The target is a response regulator receiver protein from Spirosoma.

Target sequence: MRQATNPLIYVVDDDPYHLELVNYIFRRYHAHCKLRCFNDGTDMLFHLTHQLDRQLPNLILLDWNMPVMAGNHVLELLRMDSQWQSIPVVVLSNSEVDKDRARSYHLGGRAFIAKAETLQELIDTIALILELWLA

Starting minibinder sequence: SSVEELEEEEELLRLLQERPRAAFIAAEEAGDEEAAFENAKSFYAAIVAIKKTQRRRRRAEEEEEEEEEEEG

Modelled complex:
């Protein structure tokens, strides 16, 4: 299937400052993508449930280490709907926990990637994710 | 205590984050792409440092809780 002209990307991360920089990266390097940022999984699920974007996202970038609704819980909820199960979910996590990697894949995550430690690394990581999962 | 020291470090880092964030926003509004990128680097570095300090604090708090449980 050909990649959509304006793919829709959801990003879920409880850190609003991290989301500001993700938005910056997309504006500067991936302006053809439509980006939606959510501070928690509940807001994202609300968007999906009510179809507020009139399409499903082509990709979800999901922070694993969220204090209110953890990334594993978001994955569990995404699996309950047959349409949502087809959405690729790439999990971003602190780099040190092998058990969380295995659990993410068990719950249907497509990739489990360590969070970048520099802005350049984040730029490169996002570009690679988009190449692999939007191409 | 190590928990108190880490809390103080986190507070300092949050204060230090404010300046590069403000400079990043101002540079973007001015269309100064080079300045926006340079300040975005500093802003992101602060985000990473804060997250590392938070992880260290959580470990220290867990260790204190474990010691209390063993003593109780």
């Amino acid at each position: 299937m050909r990649q959509a002209t304006n793919p829709l990307i959801y990003v879920v991360d409880d850190d609003p400052y991290h989301l500001e920089l993700v938005n910056y990266i997309f504006r500067r390097y991936h302006a053809h993508c439509k980006l939606r940022c959510f501070n928690d999984g509940t807001d994202m699920l609300f968007h999906l449930t009510h179809q507020l974007d009139r399409q499903l996202p082509n990709l979800i970038l999901l922070d694993w280490n969220m204090p209110v609704m953890a990334g594993n819980h978001v994955l569990e909820l995404l699996r309950m709907d047959s349409q949502w199960q087809s959405i690729p979910v790439v999990v971003l996590s602190n780099s040190e926990v092998d058990k969380d990697r295995a659990r993410s894949y068990h719950l249907g995550g497509r990739a489990f990637i360590a969070k970048a430690e520099t802005l350049q690394e984040l730029i490169d990581t996002i570009a690679l994710i988009l190449e692999l999962w939007l191409a | 205590s190590s928990v108190e020291e880490l809390e103080e470090e986190e507070e300092l880092l949050r204060l230090l984050q404010e300046r590069p964030r403000a400079a990043f926003i101002a540079a973007e509004e001015a269309g100064d792409e080079e300045a926006a990128f340079e300040n975005a680097k500093s802003f992101y570095a602060a985000i990473v440092a804060i997250k590392k300090t938070q992880r260290r604090r959580r470990r220290a708090e867990e260790e204190e809780e474990e010691e209390e449980e063993e003593e109780g």

Every structure and binding outcome here is a computer prediction rather than a measurement.

Does Glu62Arg/Glu69Gly give this binder better predicted affinity than the starting design has? No, about equal affinity. Both positions lie toward the end of the binder's second helix and make no lasting contact with the target before or after, which probably explains the indifference. The starting design remains the running best.

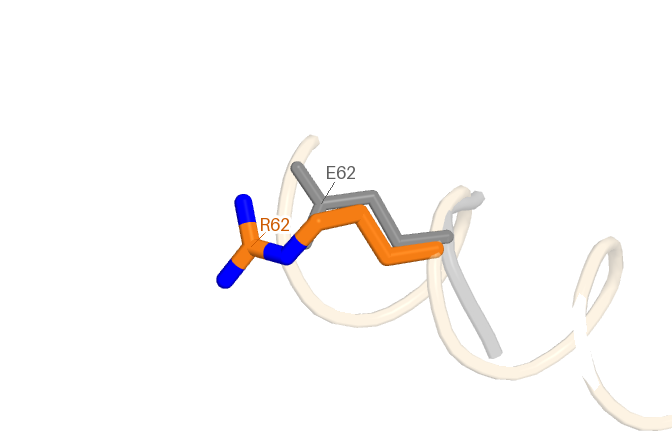
Binder substitution Glu62Arg, old side chain in gray and new in orange, with no target residue (otherwise blue) near enough to draw. Only one of the repeated predictions is pictured each time, with dashes for its possible hydrogen bonds; a bond that most other predictions lack is treated as absent in the text.

Does the Gln17Trp/Glu28Tyr/Phe37Gln variant weaken or strengthen the modelled association? It weakens it greatly and is set aside. In the running best, binder Gln17 rests on target Tyr17, binder Glu28 forms a salt bridge with target Arg27, and binder Phe37 lies against target Arg28, Leu119 and Ile123. The variant cannot be placed reliably, so the loss cannot be traced to any one substitution.

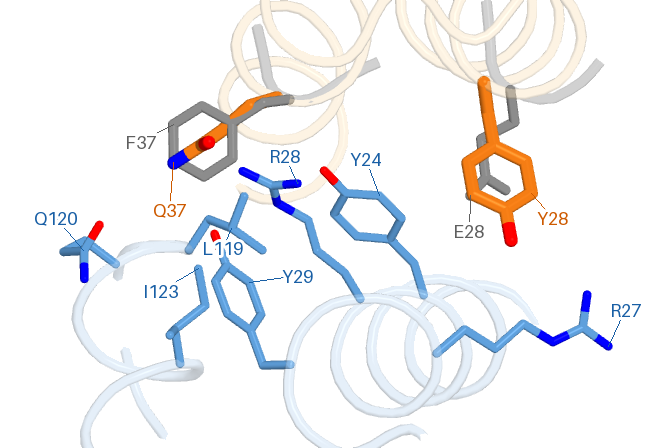
Binder substitutions Phe37Gln and Glu28Tyr, with target residues including Tyr24, Arg27, Arg28 and Leu119.

Is Gln17Arg/Phe43Tyr predicted to make a better binder, a worse one or an equivalent one? A better binder. On the first helix, binder Arg17 keeps the contact with target Tyr17 and adds a hydrogen bond to it. On the second, binder Tyr43 still sits against target Tyr17 and Leu21, but also touches and hydrogen-bonds to target Glu20. Adding polar bonds while preserving the packing plausibly explains the gain, and both substitutions enter the running best.

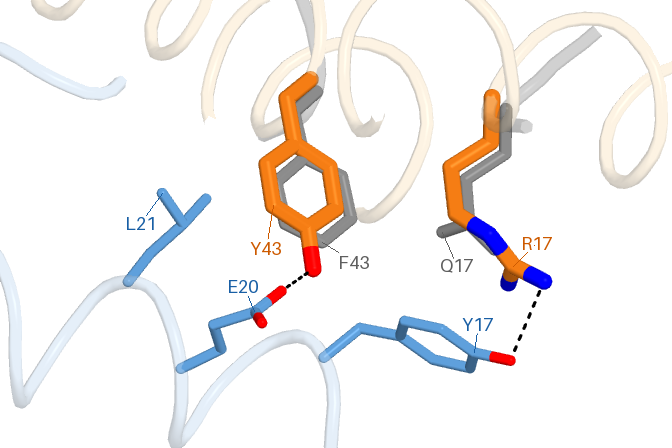
Binder substitutions Phe43Tyr and Gln17Arg, with target Tyr17, Glu20 and Leu21.

After Glu28Met/Tyr43Met/Tyr44Gln, is the binder expected to attach better than before? No, far less well, and its position on the target becomes uncertain. Binder Tyr44 normally nestles among target His18, Leu21, Ala116 through Leu119, and Leu122, a site glutamine probably fills poorly. The methionines also remove the groups that bond to target Arg27 and Glu20, so the damage may be shared.

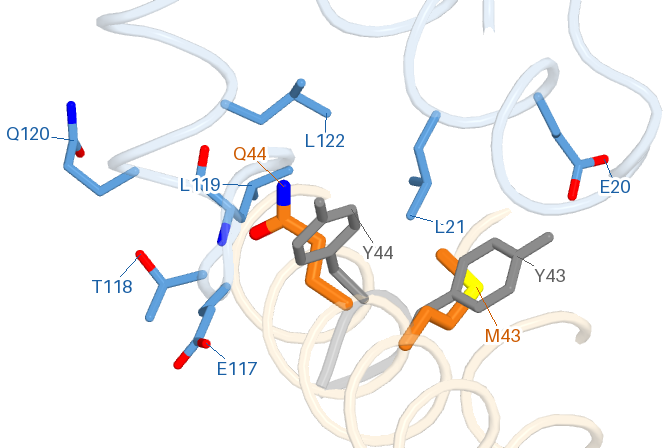
Binder substitutions Tyr44Gln and Tyr43Met laid onto the earlier design's pose, with target residues including Glu20, Leu21 and Leu119.

Could Glu28Ser/Glu33Tyr/Ile47Phe weaken the interaction? Yes, it is predicted to weaken it greatly. Binder Ser28 gives up the contacts with target Tyr24 and Arg27, while binder position 33 only grazes target Arg28 either way. Binder Phe47 reaches beyond target Tyr17 to Asp15 and His18, but binder Phe24 loses target Leu21, binder Tyr44 loses target His18, and binder Arg55 loses its hydrogen bond to target Asn94. The larger ring may be nudging its neighbours out of place.

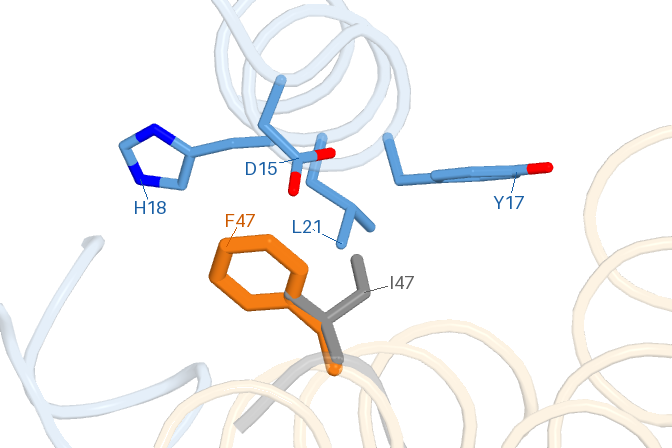
Binder substitution Ile47Phe, with target Asp15, Tyr17, His18 and Leu21.

Relative to the running best, would Phe37Leu/Tyr43Phe be expected to raise or lower binding? Neither, and the pair is not kept. Binder Leu37 stays against target Arg28, lets go of target Leu119 and Ile123, and gains a backbone hydrogen bond to target Tyr24. Binder Phe43 loses its hold on target Glu20. The two effects may each be small, or they may cancel.

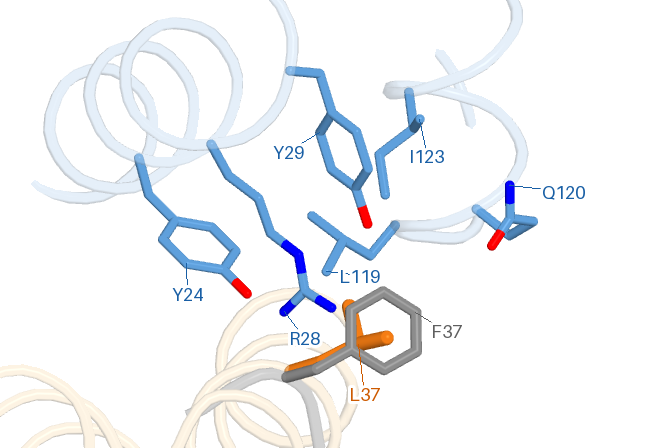
Binder substitution Phe37Leu, with target residues including Tyr24, Arg28, Leu119 and Ile123.

Does Ile25Arg/Lys52Asn give better computed affinity than the running best has? No, about the same. Binder Ile25 hardly reaches target Glu20, whereas arginine forms a salt bridge with it, and binder Phe24 now touches it too. Meanwhile binder Asn52 forfeits the salt bridge to target Glu117. One charge pair seems to be traded for another, and the running best stands.

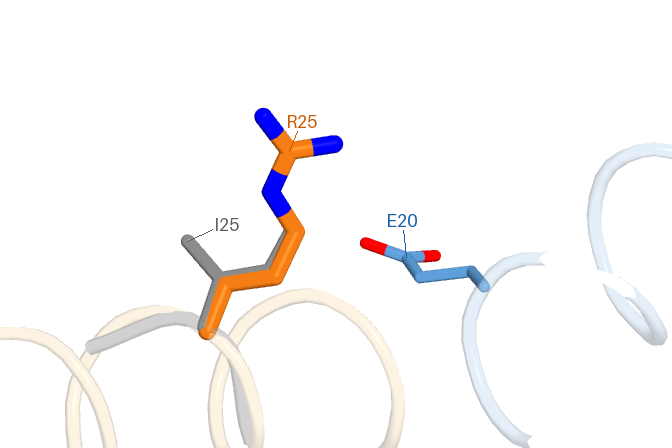
Binder substitution Ile25Arg, with target Glu20.

Does the Arg21Ala/Phe24Leu/Tyr44Phe variant weaken or strengthen the predicted association? It weakens it sharply, leaving no dependable arrangement of the complex. Alanine cannot reproduce binder Arg21's salt bridge to target Glu20, and leucine replaces a ring that lies on target Leu21 and Tyr24. Binder Phe44 lacks the hydroxyl for a hydrogen bond to the backbone of target Ala116. Any of these losses could matter.

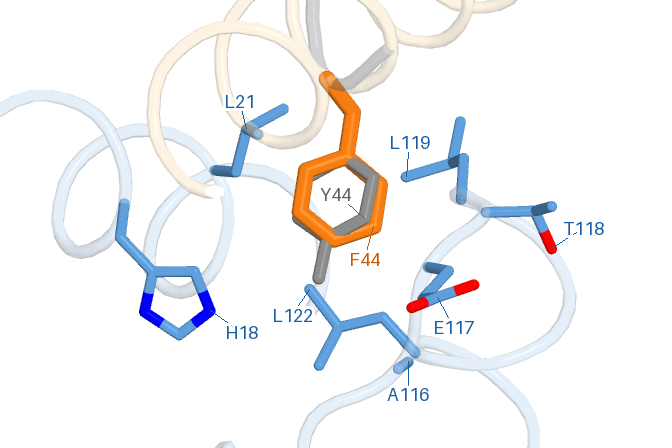
Binder substitution Tyr44Phe, with target residues including His18, Leu21, Ala116 and Leu122.

How does Arg21Phe/Tyr43His/Lys52Leu rate in the prediction: better, worse or equivalent? A much worse binder. Binder Phe21 touches target Tyr17 and Glu20, and binder His43 and Glu18 gain hydrogen bonds to target Tyr17, although binder Arg17 loses its own. Salt bridges vanish from binder positions 21, 51 and 52 to target Glu20, Asp15 and Glu117, respectively. The new contacts apparently cannot make up for losing these charge pairs.

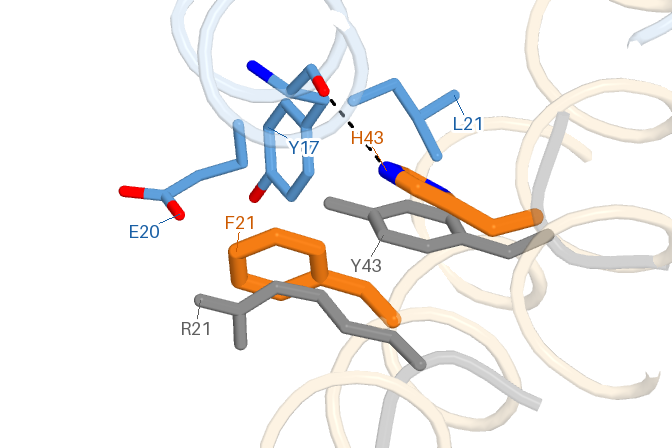
Binder substitutions Tyr43His and Arg21Phe, with target Tyr17, Glu20 and Leu21.

With Phe24Ile/Phe37Tyr/Tyr44Val, does the modelled binder attach better than before? No, much less well, and no trustworthy placement emerges. Binder Phe24 and Tyr44 both lay broad rings against target Leu21 and its surroundings. Isoleucine and valine are smaller and branch close to the backbone, so they probably cannot cover that surface, though this round does not separate their effects from that of Phe37Tyr.

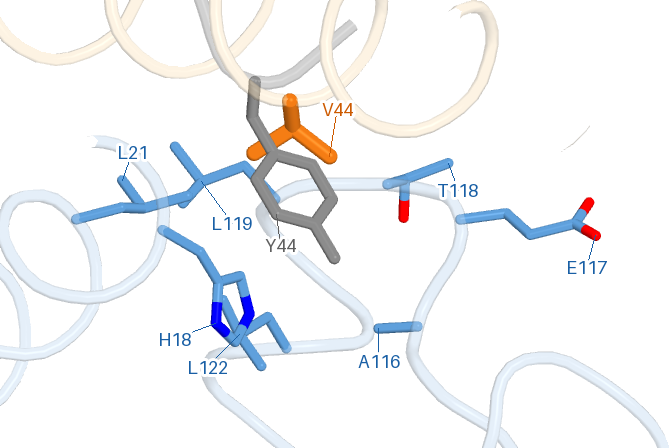
Binder substitution Tyr44Val, with target residues including His18, Leu21, Leu119 and Leu122.

Could Arg21Tyr/Glu28Arg weaken the interaction? Yes, weaker binding is predicted. Binder Tyr21 touches target Tyr17 and Glu20 but cannot form a salt bridge. Binder Arg28 takes over the pairing with target Glu20, yet puts a positive charge beside target Arg27, where repulsion is likely. Binder Tyr43 also loses its hydrogen bond to target Glu20, and binder Phe24 and Ala40 lose packing, losses that new bonds to target Tyr17 seem not to offset.

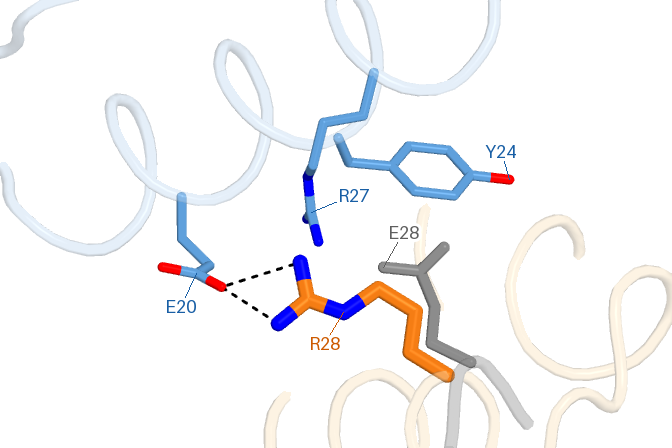
Binder substitution Glu28Arg, with target Glu20, Tyr24 and Arg27.

Would Arg21Lys/Ala40Phe be expected to raise or lower binding relative to the running best? Lower it, by a wide margin, with no clear docking position. Lysine preserves the positive charge facing target Glu20, so it looks like the milder change. Binder Ala40 sits directly against target Tyr24, where a phenyl ring may simply not fit.

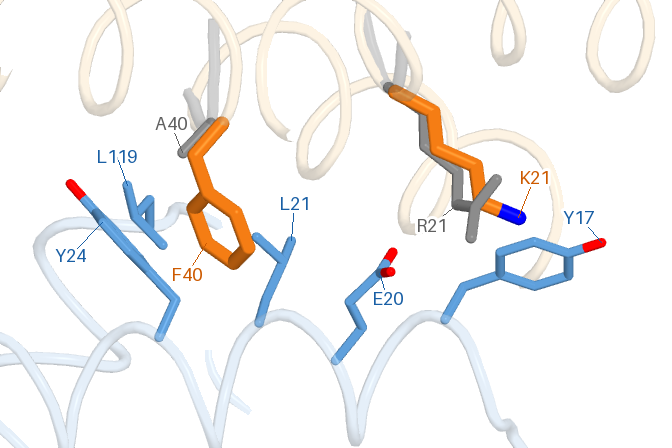
Binder substitutions Ala40Phe and Arg21Lys laid onto the earlier design's pose, with target residues including Glu20, Leu21 and Tyr24.

Does Arg17Gln/Tyr43Phe/Ile47Leu improve on the predicted affinity of the running best? No, affinity is poorer. Restoring the original residues at binder positions 17 and 43 removes their hydrogen bonds to target Tyr17 and Glu20. Binder Leu47 picks up target His18, while binder Tyr44 loses it and binder Phe24 loses target Leu21. Both the missing bonds and the shifted packing may contribute.

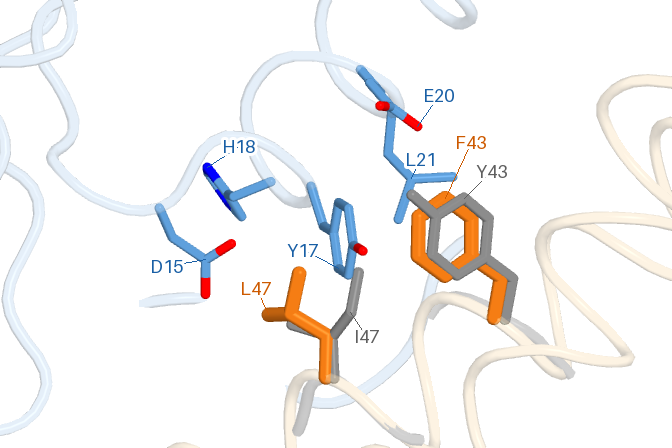
Binder substitutions Tyr43Phe and Ile47Leu, with target Asp15, Tyr17, His18, Glu20 and Leu21.

Does the Ala40Phe/Tyr43Phe variant weaken or strengthen the computed association? It weakens it severely, and the binder finds no convincing fit. Binder Phe43 is compatible with docking in the starting design and is tolerated alongside Phe37Leu. Suspicion therefore falls on Ala40Phe, which again puts bulk where a small side chain meets target Tyr24.

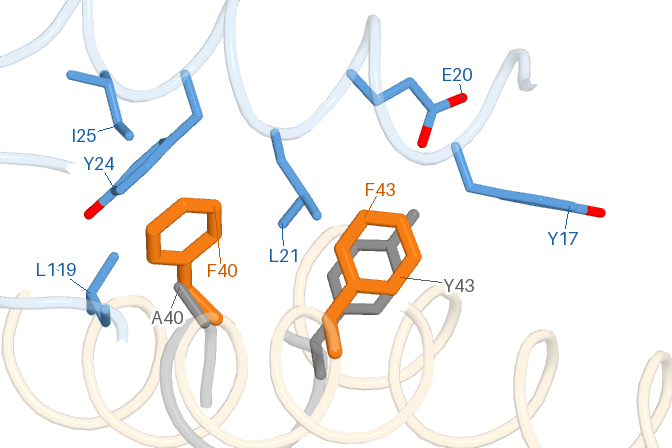
Binder substitutions Tyr43Phe and Ala40Phe, with target residues including Tyr17, Glu20, Leu21 and Tyr24.

Is Glu9Arg/Phe37Leu/Lys51His a better, worse or equivalent binder by prediction? A better one, and all three substitutions join the running best. Binder His51 stays against target Asp15, exchanging a salt bridge for a hydrogen bond. Binder Leu37 again trades target Leu119 and Ile123 for a backbone hydrogen bond to target Tyr24, and binder position 9 stays out of contact. In the starting design, binder Lys51 lies near target Lys115, so a largely neutral histidine might suit this spot, but the contacts do not single out a cause.

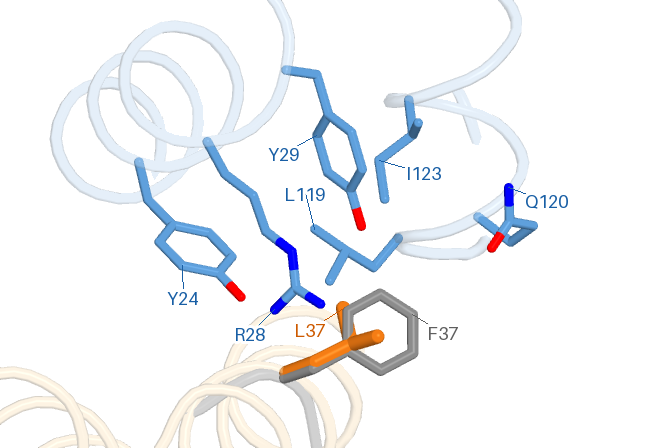
Binder substitution Phe37Leu, with target Tyr24, Arg28, Tyr29, Leu119, Gln120 and Ile123.

After Leu12Glu/Leu15Pro/Glu69Gly, is the binder predicted to attach better? No, about as before, so the running best is unchanged. None of these binder positions engages the target consistently in either design. Proline usually disrupts a helix, but at this spot in the first helix it brings no evident cost to modelled binding.

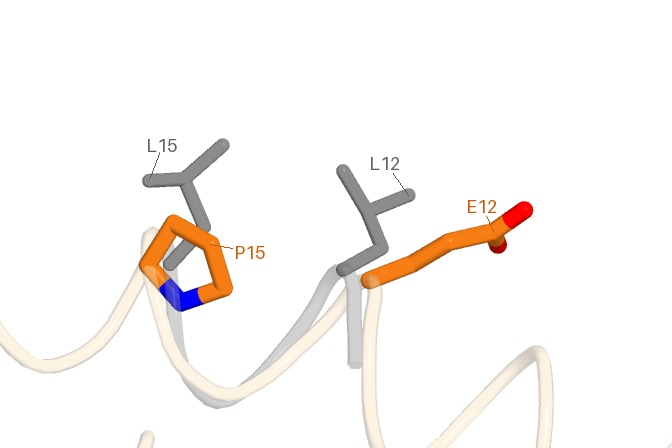
Binder substitutions Leu12Glu and Leu15Pro, with no target residue near enough to draw.

Could Glu66Arg/Glu68Gly weaken the interaction? Unlikely; it is expected to stay similar, and the pair is not carried forward. Both positions are at the far end of the binder's second helix, where neither the old nor the new residues have a regular partner on the target.

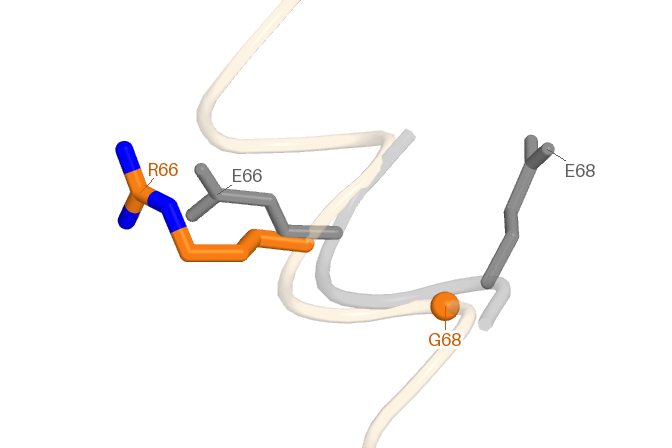
Binder substitutions Glu66Arg and Glu68Gly, with no target residue within drawing range.

Relative to the running best, would Arg21His/Tyr44Arg/His51Lys be expected to raise or lower binding? Lower it greatly, and the bound geometry becomes unreliable. Binder Lys51 is compatible with docking in earlier designs, so the other changes are likelier causes. Binder His21 probably cannot sustain the salt bridge to target Glu20, and binder Arg44 brings a charge to a site lined by target Leu21, Leu119 and Leu122.

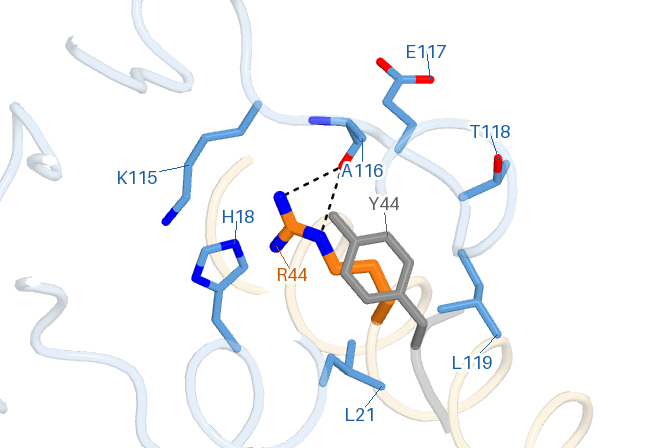
Binder substitution Tyr44Arg, with target residues including His18, Leu21, Lys115 and Leu119.

Which design is best overall? It is the one carrying Glu9Arg/Gln17Arg/Phe37Leu/Phe43Tyr/Lys51His, from the third and fifteenth rounds, and it is predicted to bind far better than the starting design.

Final sequence: SSVEELEEREELLRLLRERPRAAFIAAEEAGDEEAALENAKSYYAAIVAIHKTQRRRRRAEEEEEEEEEEEG

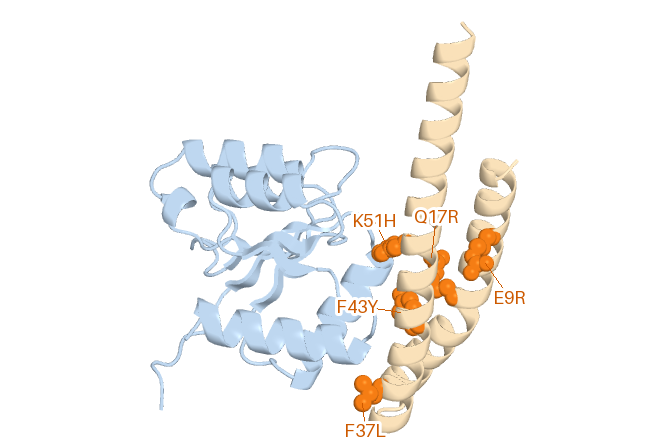
The whole final complex, with the target in pale blue, the binder in pale orange and the side chains that differ from the start as orange spheres.

What does this target want from a binder? The predictions favor an aromatic core: binder Tyr44 among target His18, Leu21 and the Ala116 loop, binder Phe24 on target Leu21 and Tyr24, and binder Tyr43 on target Tyr17 and Leu21, with a hydrogen bond to target Glu20. Beside these, they favor keeping binder Ala40 small and Ile47 in place, while position 37 accepts leucine.

Around that core, they favor complementary polar partners. Binder Arg21, Glu28 and Lys52 pair with target Glu20, Arg27 and Glu117, respectively, and binder Arg17 and His51 hydrogen-bond to target Tyr17 and Asp15.

They disfavor variants that replace binder Tyr44 or Phe24, put phenylalanine at 40 or 47, or break the charge pairs at 21 and 28, while changes near the binder's tail make little difference. Because every round combines substitutions, these preferences for individual positions remain inferences.